# A minibinder against a bacterial DUF5615 protein

The target is a bacterial DUF5615 domain-containing protein, and the binder has 92 residues. Every structure and binding effect here is computed, so none should be taken as a laboratory result.

Target sequence: MRIKLDENLPVELVEDLQALGHEVDSVVSEGLAGQPDSIVADAARRRHRVLFTLDKGLGDIRRFPPRRHSGVVLFRLSSSRGRGAVRKAVLGSLPRIDGGRVAGRLLVVTEGSIRARR

Starting design: SNPMYRKLRKGLERILRILKDEGEDEEEWIEEELRIYRRILEEGEREQGGGDDDDDDDEEYRYSRANIKDIRLTIRVLEEYREIVRRQKRQQ

Co-folded model of the target and the binder:
């Protein structure tokens, strides 16, 4: 997948996902940290990247209609938000995410499920 | 030789390194992951019995046949690494 990491995801995920063969950049490395959700979502859309995020605001389909972006994966993690815990949760969920079926969709990923909106 | 199998192994090895660096129990993590993936597989196979892979606008993500295949491989990889971790514990 071509992935953009939102600012609240551990920076270690860039290398983690690159090691698995993904093309990855981050909001932080592009100087977009602290910008509104609309700016971040637009940056991912213009680059045709799937946006990985923890920010529930990016799950608002009225503000960010799925048909207008290249995919958003929102991780809803119930456990501790330590950097290692988030890394393990993201990496552990990747086999459940069909990269060919993310564009134009919002995926809401928990430890045990995925929900999709189009 | 299977590229997806190698990718799944590489991902798991990276997680196990994180667990080790943080002093967490690798076997416990693998067991919980197996419970999750086995449940997902059972649910995904029931839903596939109707035929189409089509994903619609409902609340639940439907796994494609290719995705179910990767879930099966993930379970296999988790089982293999559980045995590796158990052997390492026995040698300590």
């Amino acid at each position: 997948m071509r992935i953009k990491l939102d600012e609240n995801l551990p920076v270690e995920l860039v290398e983690d996902l690159q090691a698995l063969g993904h093309e990855v950049d981050s909001v932080v490395s592009e100087g977009l940290a602290g910008q509104p959700d609309s700016i971040v979502a637009d940056a991912a859309r213009r680059r045709h990247r799937v946006l990985f995020t923890l920010d529930k605001g990016l799950g608002d389909i009225r503000r960010f209609p799925p048909r207008r972006h290249s995919g958003v994966v929102l991780f809803r993690l119930s456990s501790s938000r330590g950097r290692g815990a988030v890394r393990k949760a993201v990496l552990g969920s990747l086999p459940r995410i069909d990269g060919g079926r993310v564009a134009g969709r919002l995926l809401v990923v928990t430890e045990g499920s995925i929900r999709a909106r189009r | 030789s299977n590229p997806m199998y190698r990718k799944l192994r590489k991902g798991l090895e990276r997680i196990l390194r994180i667990l080790k660096d943080e002093g967490e129990d690798e076997e416990e993590w693998i067991e919980e992951e197996l419970r999750i993936y086995r449940r997902i597989l059972e649910e995904g196979e029931r839903e596939q019995g109707g035929g189409d892979d089509d994903d619609d606008d409902d609340e639940e993500y439907r796994y494609s046949r290719a995705n179910i295949k990767d879930i099966r491989l993930t379970i296999r990889v988790l089982e293999e690494y559980r045995e590796i971790v158990r052997r390492q514990k026995r040698q300590q």

The binder's first helix lies across the target's Leu20, Lys88, Leu91 and Pro95. From the second helix, Tyr37 and Ile40 meet the target's Arg96. An acidic stretch and Tyr61 reach toward the target's Arg101, Arg105 and last strand. Each variant mutates the template, the best binder so far.

## The acidic residues and the helical face

Does E22H+D53I+D55E+D58E reduce affinity? The binder's Glu22 pairs with the target's Lys88, and Asp55 with its Arg101 and Arg105. Asp58 grazes the target, and Asp53 has no lasting contact.

Prediction: Yes, affinity seems to fall sharply. The binder shifts, its His22 hydrogen-bonds to the target's Arg87, and the other new residues find no stable partner. Lost charge pairing is a plausible cause.

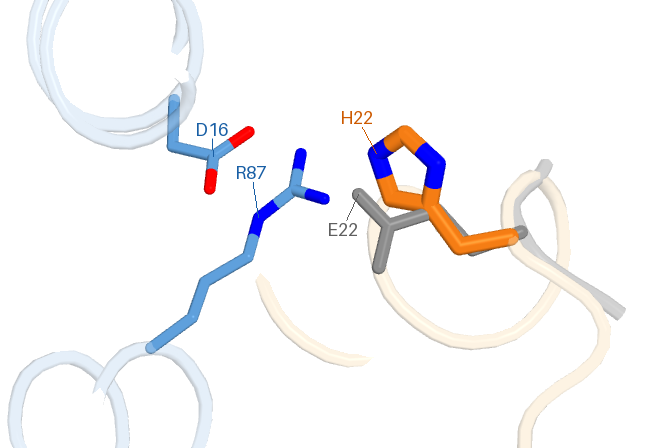
E22H near the target's Asp16 and Arg87, with the old binder laid onto the new pose; old side chains are gray, new ones orange and target residues blue. Here and below, any dashes link polar atoms that lie close in one sampled model; only those that persist from model to model count as bonds in the text.

Is K7I+Y37N likely to harm binding? The binder's Lys7 rests against the target's Leu20, while Tyr37 covers its Pro95 and Arg96 and hydrogen-bonds to its Gly92 backbone.

Prediction: No, likely neutral. Both replacements make only glancing contact, but a new salt bridge from the binder's Glu33 to the target's Arg96 may compensate.

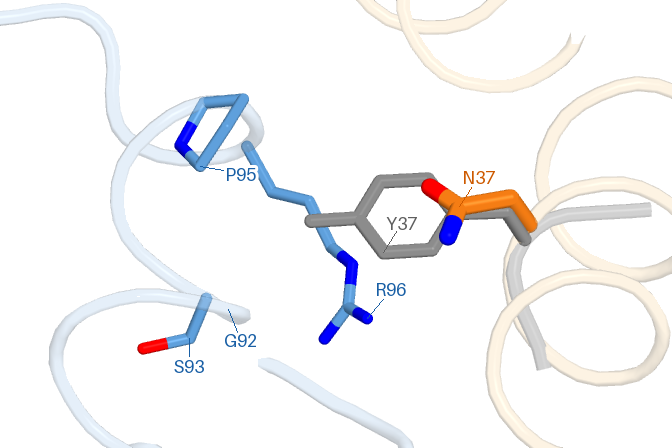
Y37N beside the target's Gly92, Pro95 and Arg96.

Should D55P+T74V strengthen or weaken binding? The binder's Asp55 holds the target's Arg101 and Arg105, and Thr74 touches its Pro95.

Prediction: It should weaken it. Val74 keeps the threonine's contact, but Pro55 has no partner. Removing an acid from beside two arginines probably matters more.

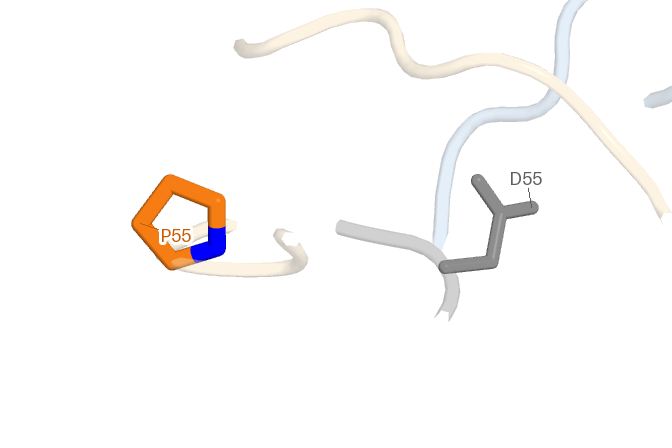
D55P, with the old binder laid onto the new pose and no target residue near enough to draw.

## Around the target's Pro95 and Asp98

Does L8Y+D70N weaken or strengthen the association? The binder's Leu8 leans on the target's Pro95, which Asp70 only brushes.

Prediction: It strengthens it, and this variant becomes the template. Tyr8 keeps the proline contact and hydrogen-bonds to the target's Asp98, while Asn70 bonds to that residue's backbone. The binder's Met4 and Lys7 also engage Asp98. Adding hydrogen-bond donors and removing a negative charge plausibly suits this acidic spot, though neither mutation is tested alone.

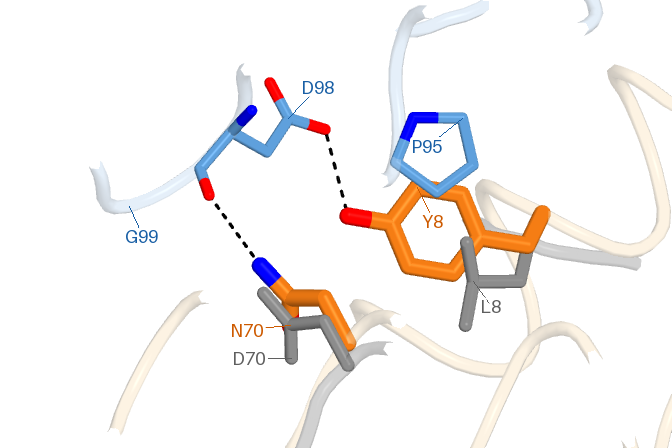
L8Y and D70N with the target's Pro95, Asp98 and Gly99.

Is R14H+Y37F the better binder? The binder's Arg14 forms a salt bridge with the target's Asp16 but lies near its positive Arg87. Tyr37 bonds to the target's Gly92 backbone.

Prediction: No, far worse. His14 hydrogen-bonds to the target's Asp16, and Phe37 keeps the ring contacts without the hydroxyl's bond. The binder's Lys7 also lets go of the target's Leu20 and His22. These losses may add up.

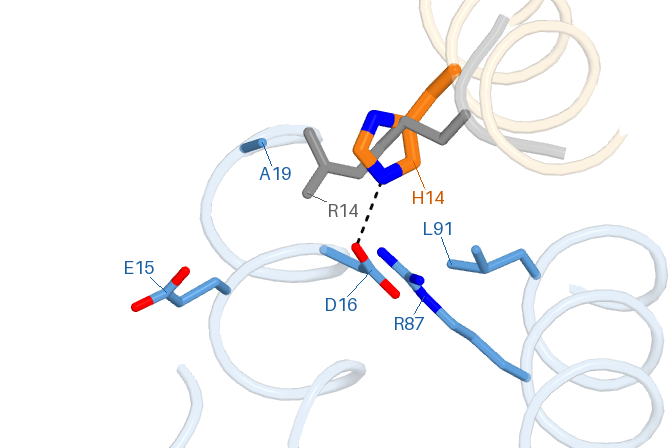
R14H among the target's Asp16, Ala19, Arg87 and Leu91.

Does K7A+Y8H+R14V+N67R reduce affinity? In the template, Lys7 holds the target's Leu20, His22 and Asp98, Tyr8 its Pro95 and Asp98, and Arg14 its Asp16. Asn67 bonds to the target's backbone at Arg96 and Asp98.

Prediction: Yes, affinity seems to drop steeply. The binder moves, its three smaller side chains make little or no contact, and Arg67 keeps only the bond to the target's Arg96. Dismantling the network around the target's Asp98 probably contributes.

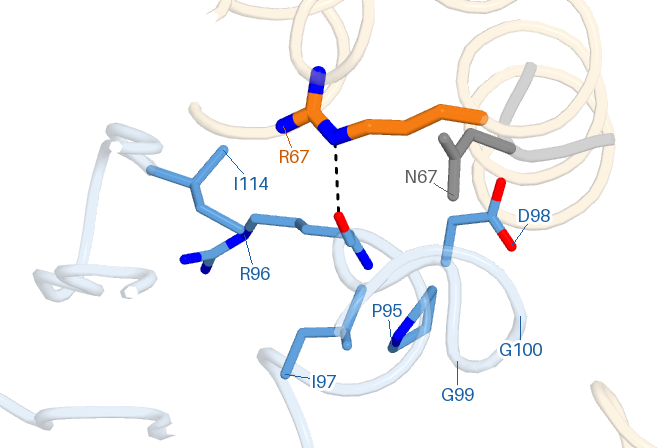
N67R beside the target's Arg96, Asp98 and Gly99.

Is K7I+G50E+E59G+N67M likely to be harmful? The binder's Lys7 and Asn67 both bond to the target's Asp98, Glu59 pairs backbones with its Ala116, and Gly50 is free.

Prediction: Yes, likely harmful. Met67 lies against the target's Arg96 and Gly99, the other replacements touch little or nothing, and the binder's Tyr8 releases the target's Asp98. Nonpolar side chains seem poor substitutes for these polar links.

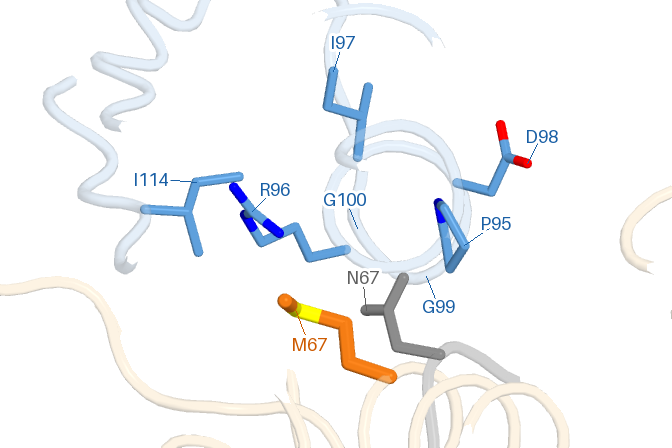
N67M near the target's Arg96, Asp98 and Gly99.

Should Y37L+E60K strengthen or weaken binding? The binder's Tyr37 spans the target's Gly92, Pro95 and Arg96, while Glu60 skims its last strand.

Prediction: It should weaken it greatly. Leu37 retains only the target's Arg96, and the binder's Met4 and Lys7 lose contacts too. Lys60 adds positive charge near an arginine-rich strand, so either mutation could be responsible.

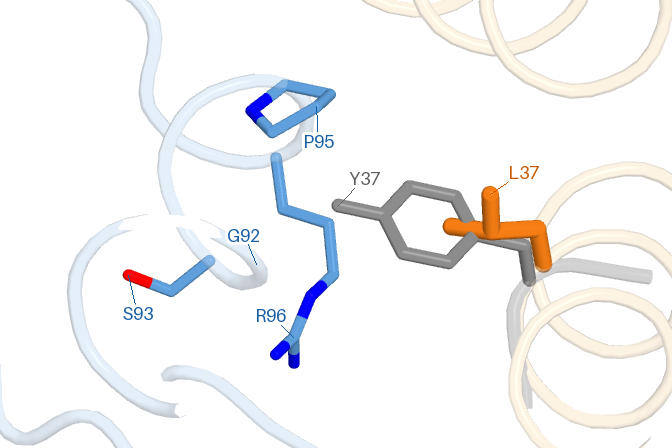
Y37L with the target's Gly92, Pro95 and Arg96.

## The margins of the interface

Does E24I+E33I+I40V+S64G weaken or strengthen the association? The binder's Glu24 pairs with the target's Lys88, Glu33 grazes its Gly92, Ile40 meets its Arg96, and Ser64 bonds to its Gly99 backbone.

Prediction: It weakens it greatly. The variant cannot be placed reliably on the target, so there are no new contacts to explain the result.

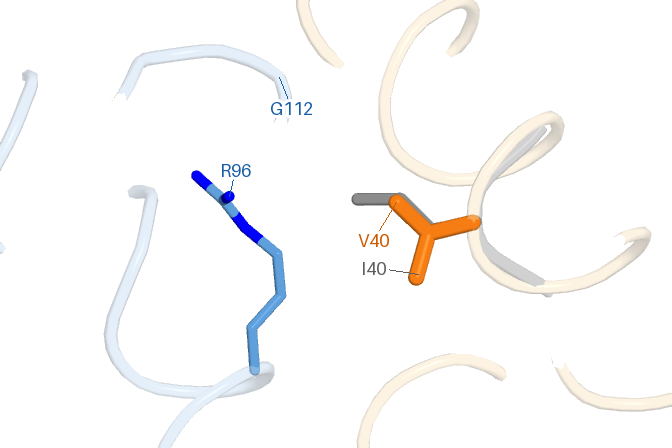
I40V laid onto the template's pose, near the target's Arg96 and Gly112.

Is K10F+E33L the better binder? The binder's Lys10 only brushes the target's Ala19 and Leu20, and Glu33 its Gly92.

Prediction: No, worse. Both replacements remain at the fringe, and the contacts do not explain the decline. Perhaps the new hydrophobic surface simply stays exposed.

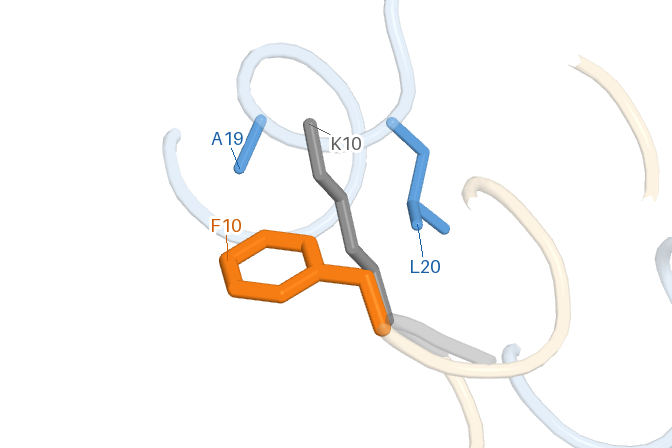
K10F beside the target's Ala19 and Leu20.

Does R14L+D57N reduce affinity? The binder's Arg14 pairs with the target's Asp16, and Asp57 lightly touches the end of its last strand.

Prediction: No, affinity seems steady. Leu14 nestles against the target's Asp16 and Leu20, while Asn57 has no partner. Nonpolar contact, with less repulsion from the target's Arg87, may offset the lost salt bridge.

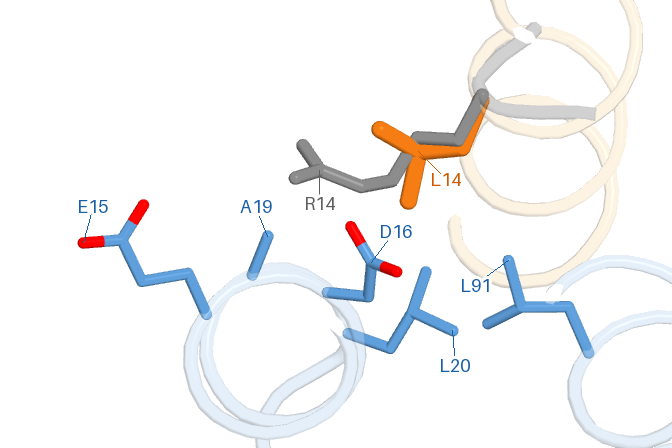
R14L near the target's Asp16, Leu20 and Leu91.

Is E33R+D58E likely to be harmful? The binder's Glu33 sits loosely by the target's Gly92, and Asp58 pairs with its Arg115.

Prediction: No, likely neutral. Glu58 lies along the target's Arg115 and Arg117, and the binder's Arg33 approaches the like-charged Arg96 of the target. Added contact may balance the poorer charge pairing.

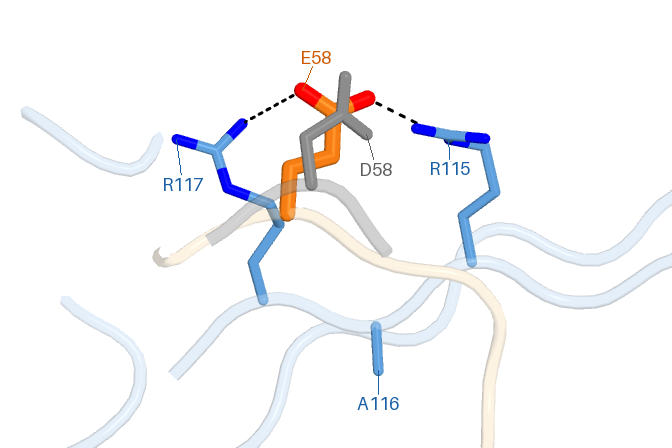
D58E with the target's Arg115, Ala116 and Arg117.

## The first helix and its flanking contacts

Should K7P+Y37N strengthen or weaken binding? The binder's Lys7 links the target's His22 and Asp98, and Tyr37 covers its Pro95 and Arg96.

Prediction: It should weaken it. Asn37 hydrogen-bonds to the target's Arg96, but Pro7 hardly reaches the target, and the binder's Met4 and Tyr8 release the target's Asp98. Y37N appeared in a neutral variant of the starting design, so suspicion falls on trading a now well-connected lysine for helix-disrupting proline.

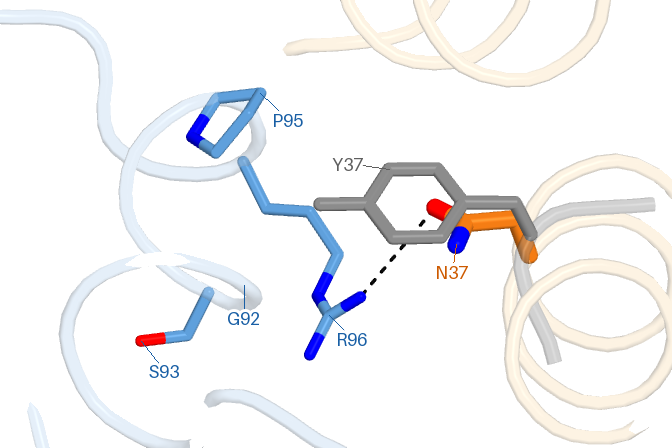
Y37N near the target's Gly92, Pro95 and Arg96.

Does K7L+D55M weaken or strengthen the association? The binder's Lys7 holds the target's Leu20, His22 and Asp98, and Asp55 now pairs with its Arg118.

Prediction: It weakens it. Leu7 keeps only the target's Leu20, Met55 finds nothing, and the binder's Met4 and Tyr8 again leave the target's Asp98. The lost salt bridges are the likely cause.

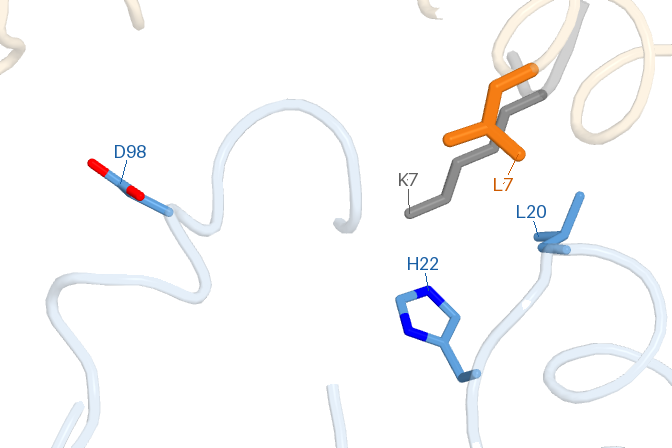
K7L with the target's Leu20, His22 and Asp98.

Is E24V+E60D the better binder? The binder's Glu24 pairs with the target's Lys88, while Glu60 skirts its last strand.

Prediction: No, worse. Neither replacement keeps a contact, and the binder's Tyr61 separates from the target's Ile114. Losing the charge pair and loosening the strand could both contribute.

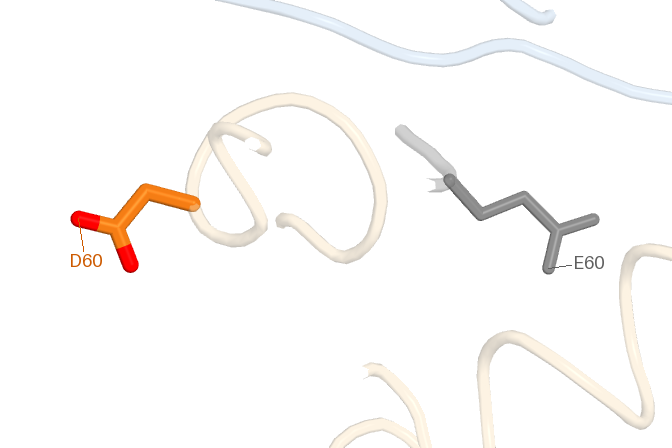
E60D, with the old binder laid onto the new pose and no target residue within drawing range.

Does G11M+R14I+D56E+E59K reduce affinity? The binder's Gly11 scarcely reaches the target's Leu20, Arg14 pairs with its Asp16, Glu59 bonds to its Ala116 backbone, and Asp56 is free.

Prediction: No, affinity seems to increase, and this variant becomes the template. Met11 reaches the target's Leu20, Leu91 and Pro95, and Ile14 meets its Asp16 and Leu20. Glu56 and Lys59 have no lasting partners. Filling the hydrophobic space left by glycine is an attractive explanation, although no variant isolates it.

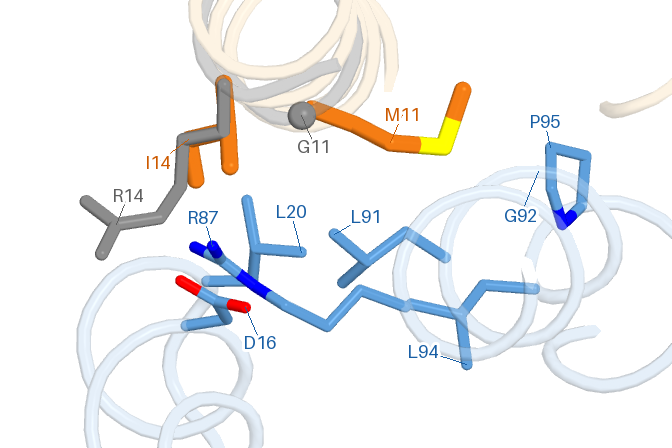
R14I and G11M against the target's Asp16, Leu20, Leu91 and Pro95.

Is I14L+W29R likely to be harmful? The binder's Ile14 touches the target's Asp16 and Leu20, and Trp29 grazes its Lys88.

Prediction: Yes, likely harmful. Leu14 keeps the same partners, whereas Arg29 presses a positive charge against the target's Lys88. Repulsion is the likelier cause.

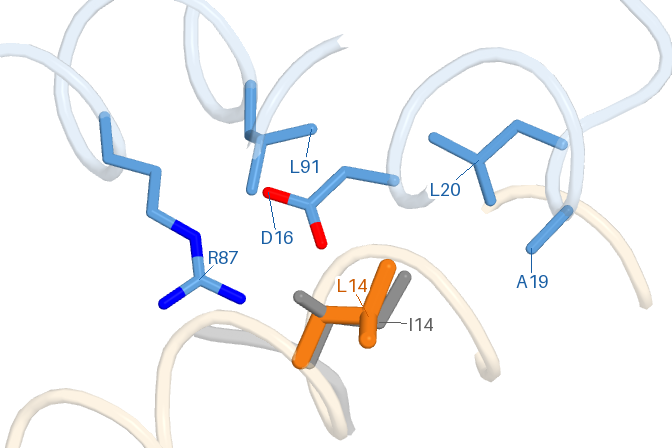
I14L near the target's Asp16, Leu20 and Leu91.

## What this target wants

The best design carries L8Y+D70N and G11M+R14I+D56E+E59K. It is predicted to bind better than the start, with a confidently modelled interface.

Final design: SNPMYRKYRKMLEIILRILKDEGEDEEEWIEEELRIYRRILEEGEREQGGGDDDDEDDKEYRYSRANIKNIRLTIRVLEEYREIVRRQKRQQ

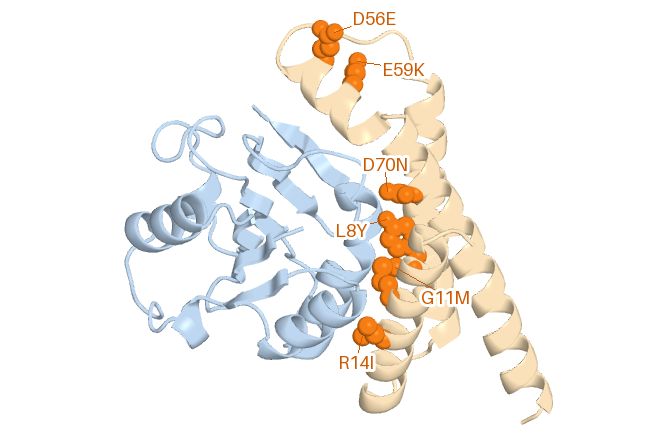
The final complex, with the target pale blue, the binder pale orange and side chains that differ from the start as orange spheres.

The predictions favor a nonpolar face on the binder's first helix, with Met11, Ile14 and Ile15 covering the target's Leu20, Leu91 and Pro95. Beside it, they favor a lysine at binder position 7 and a tyrosine at 8 to hold the target's Asp98, with Asn67 bonding to the nearby backbone. The binder's Tyr37 and Tyr61 each supply packing and backbone hydrogen bonds, though the value of Tyr37 appears to depend on context and Tyr61 is never varied.

They also favor acids at binder positions 22 and 24, facing the target's Lys88, and across 55 to 58, facing its arginines. The changes to avoid appear to be swapping these polar links for nonpolar side chains, placing positive charge beside the target's Lys88, and adding hydrophobic groups where nothing buries them. Since every variant combines mutations, these preferences remain inferences.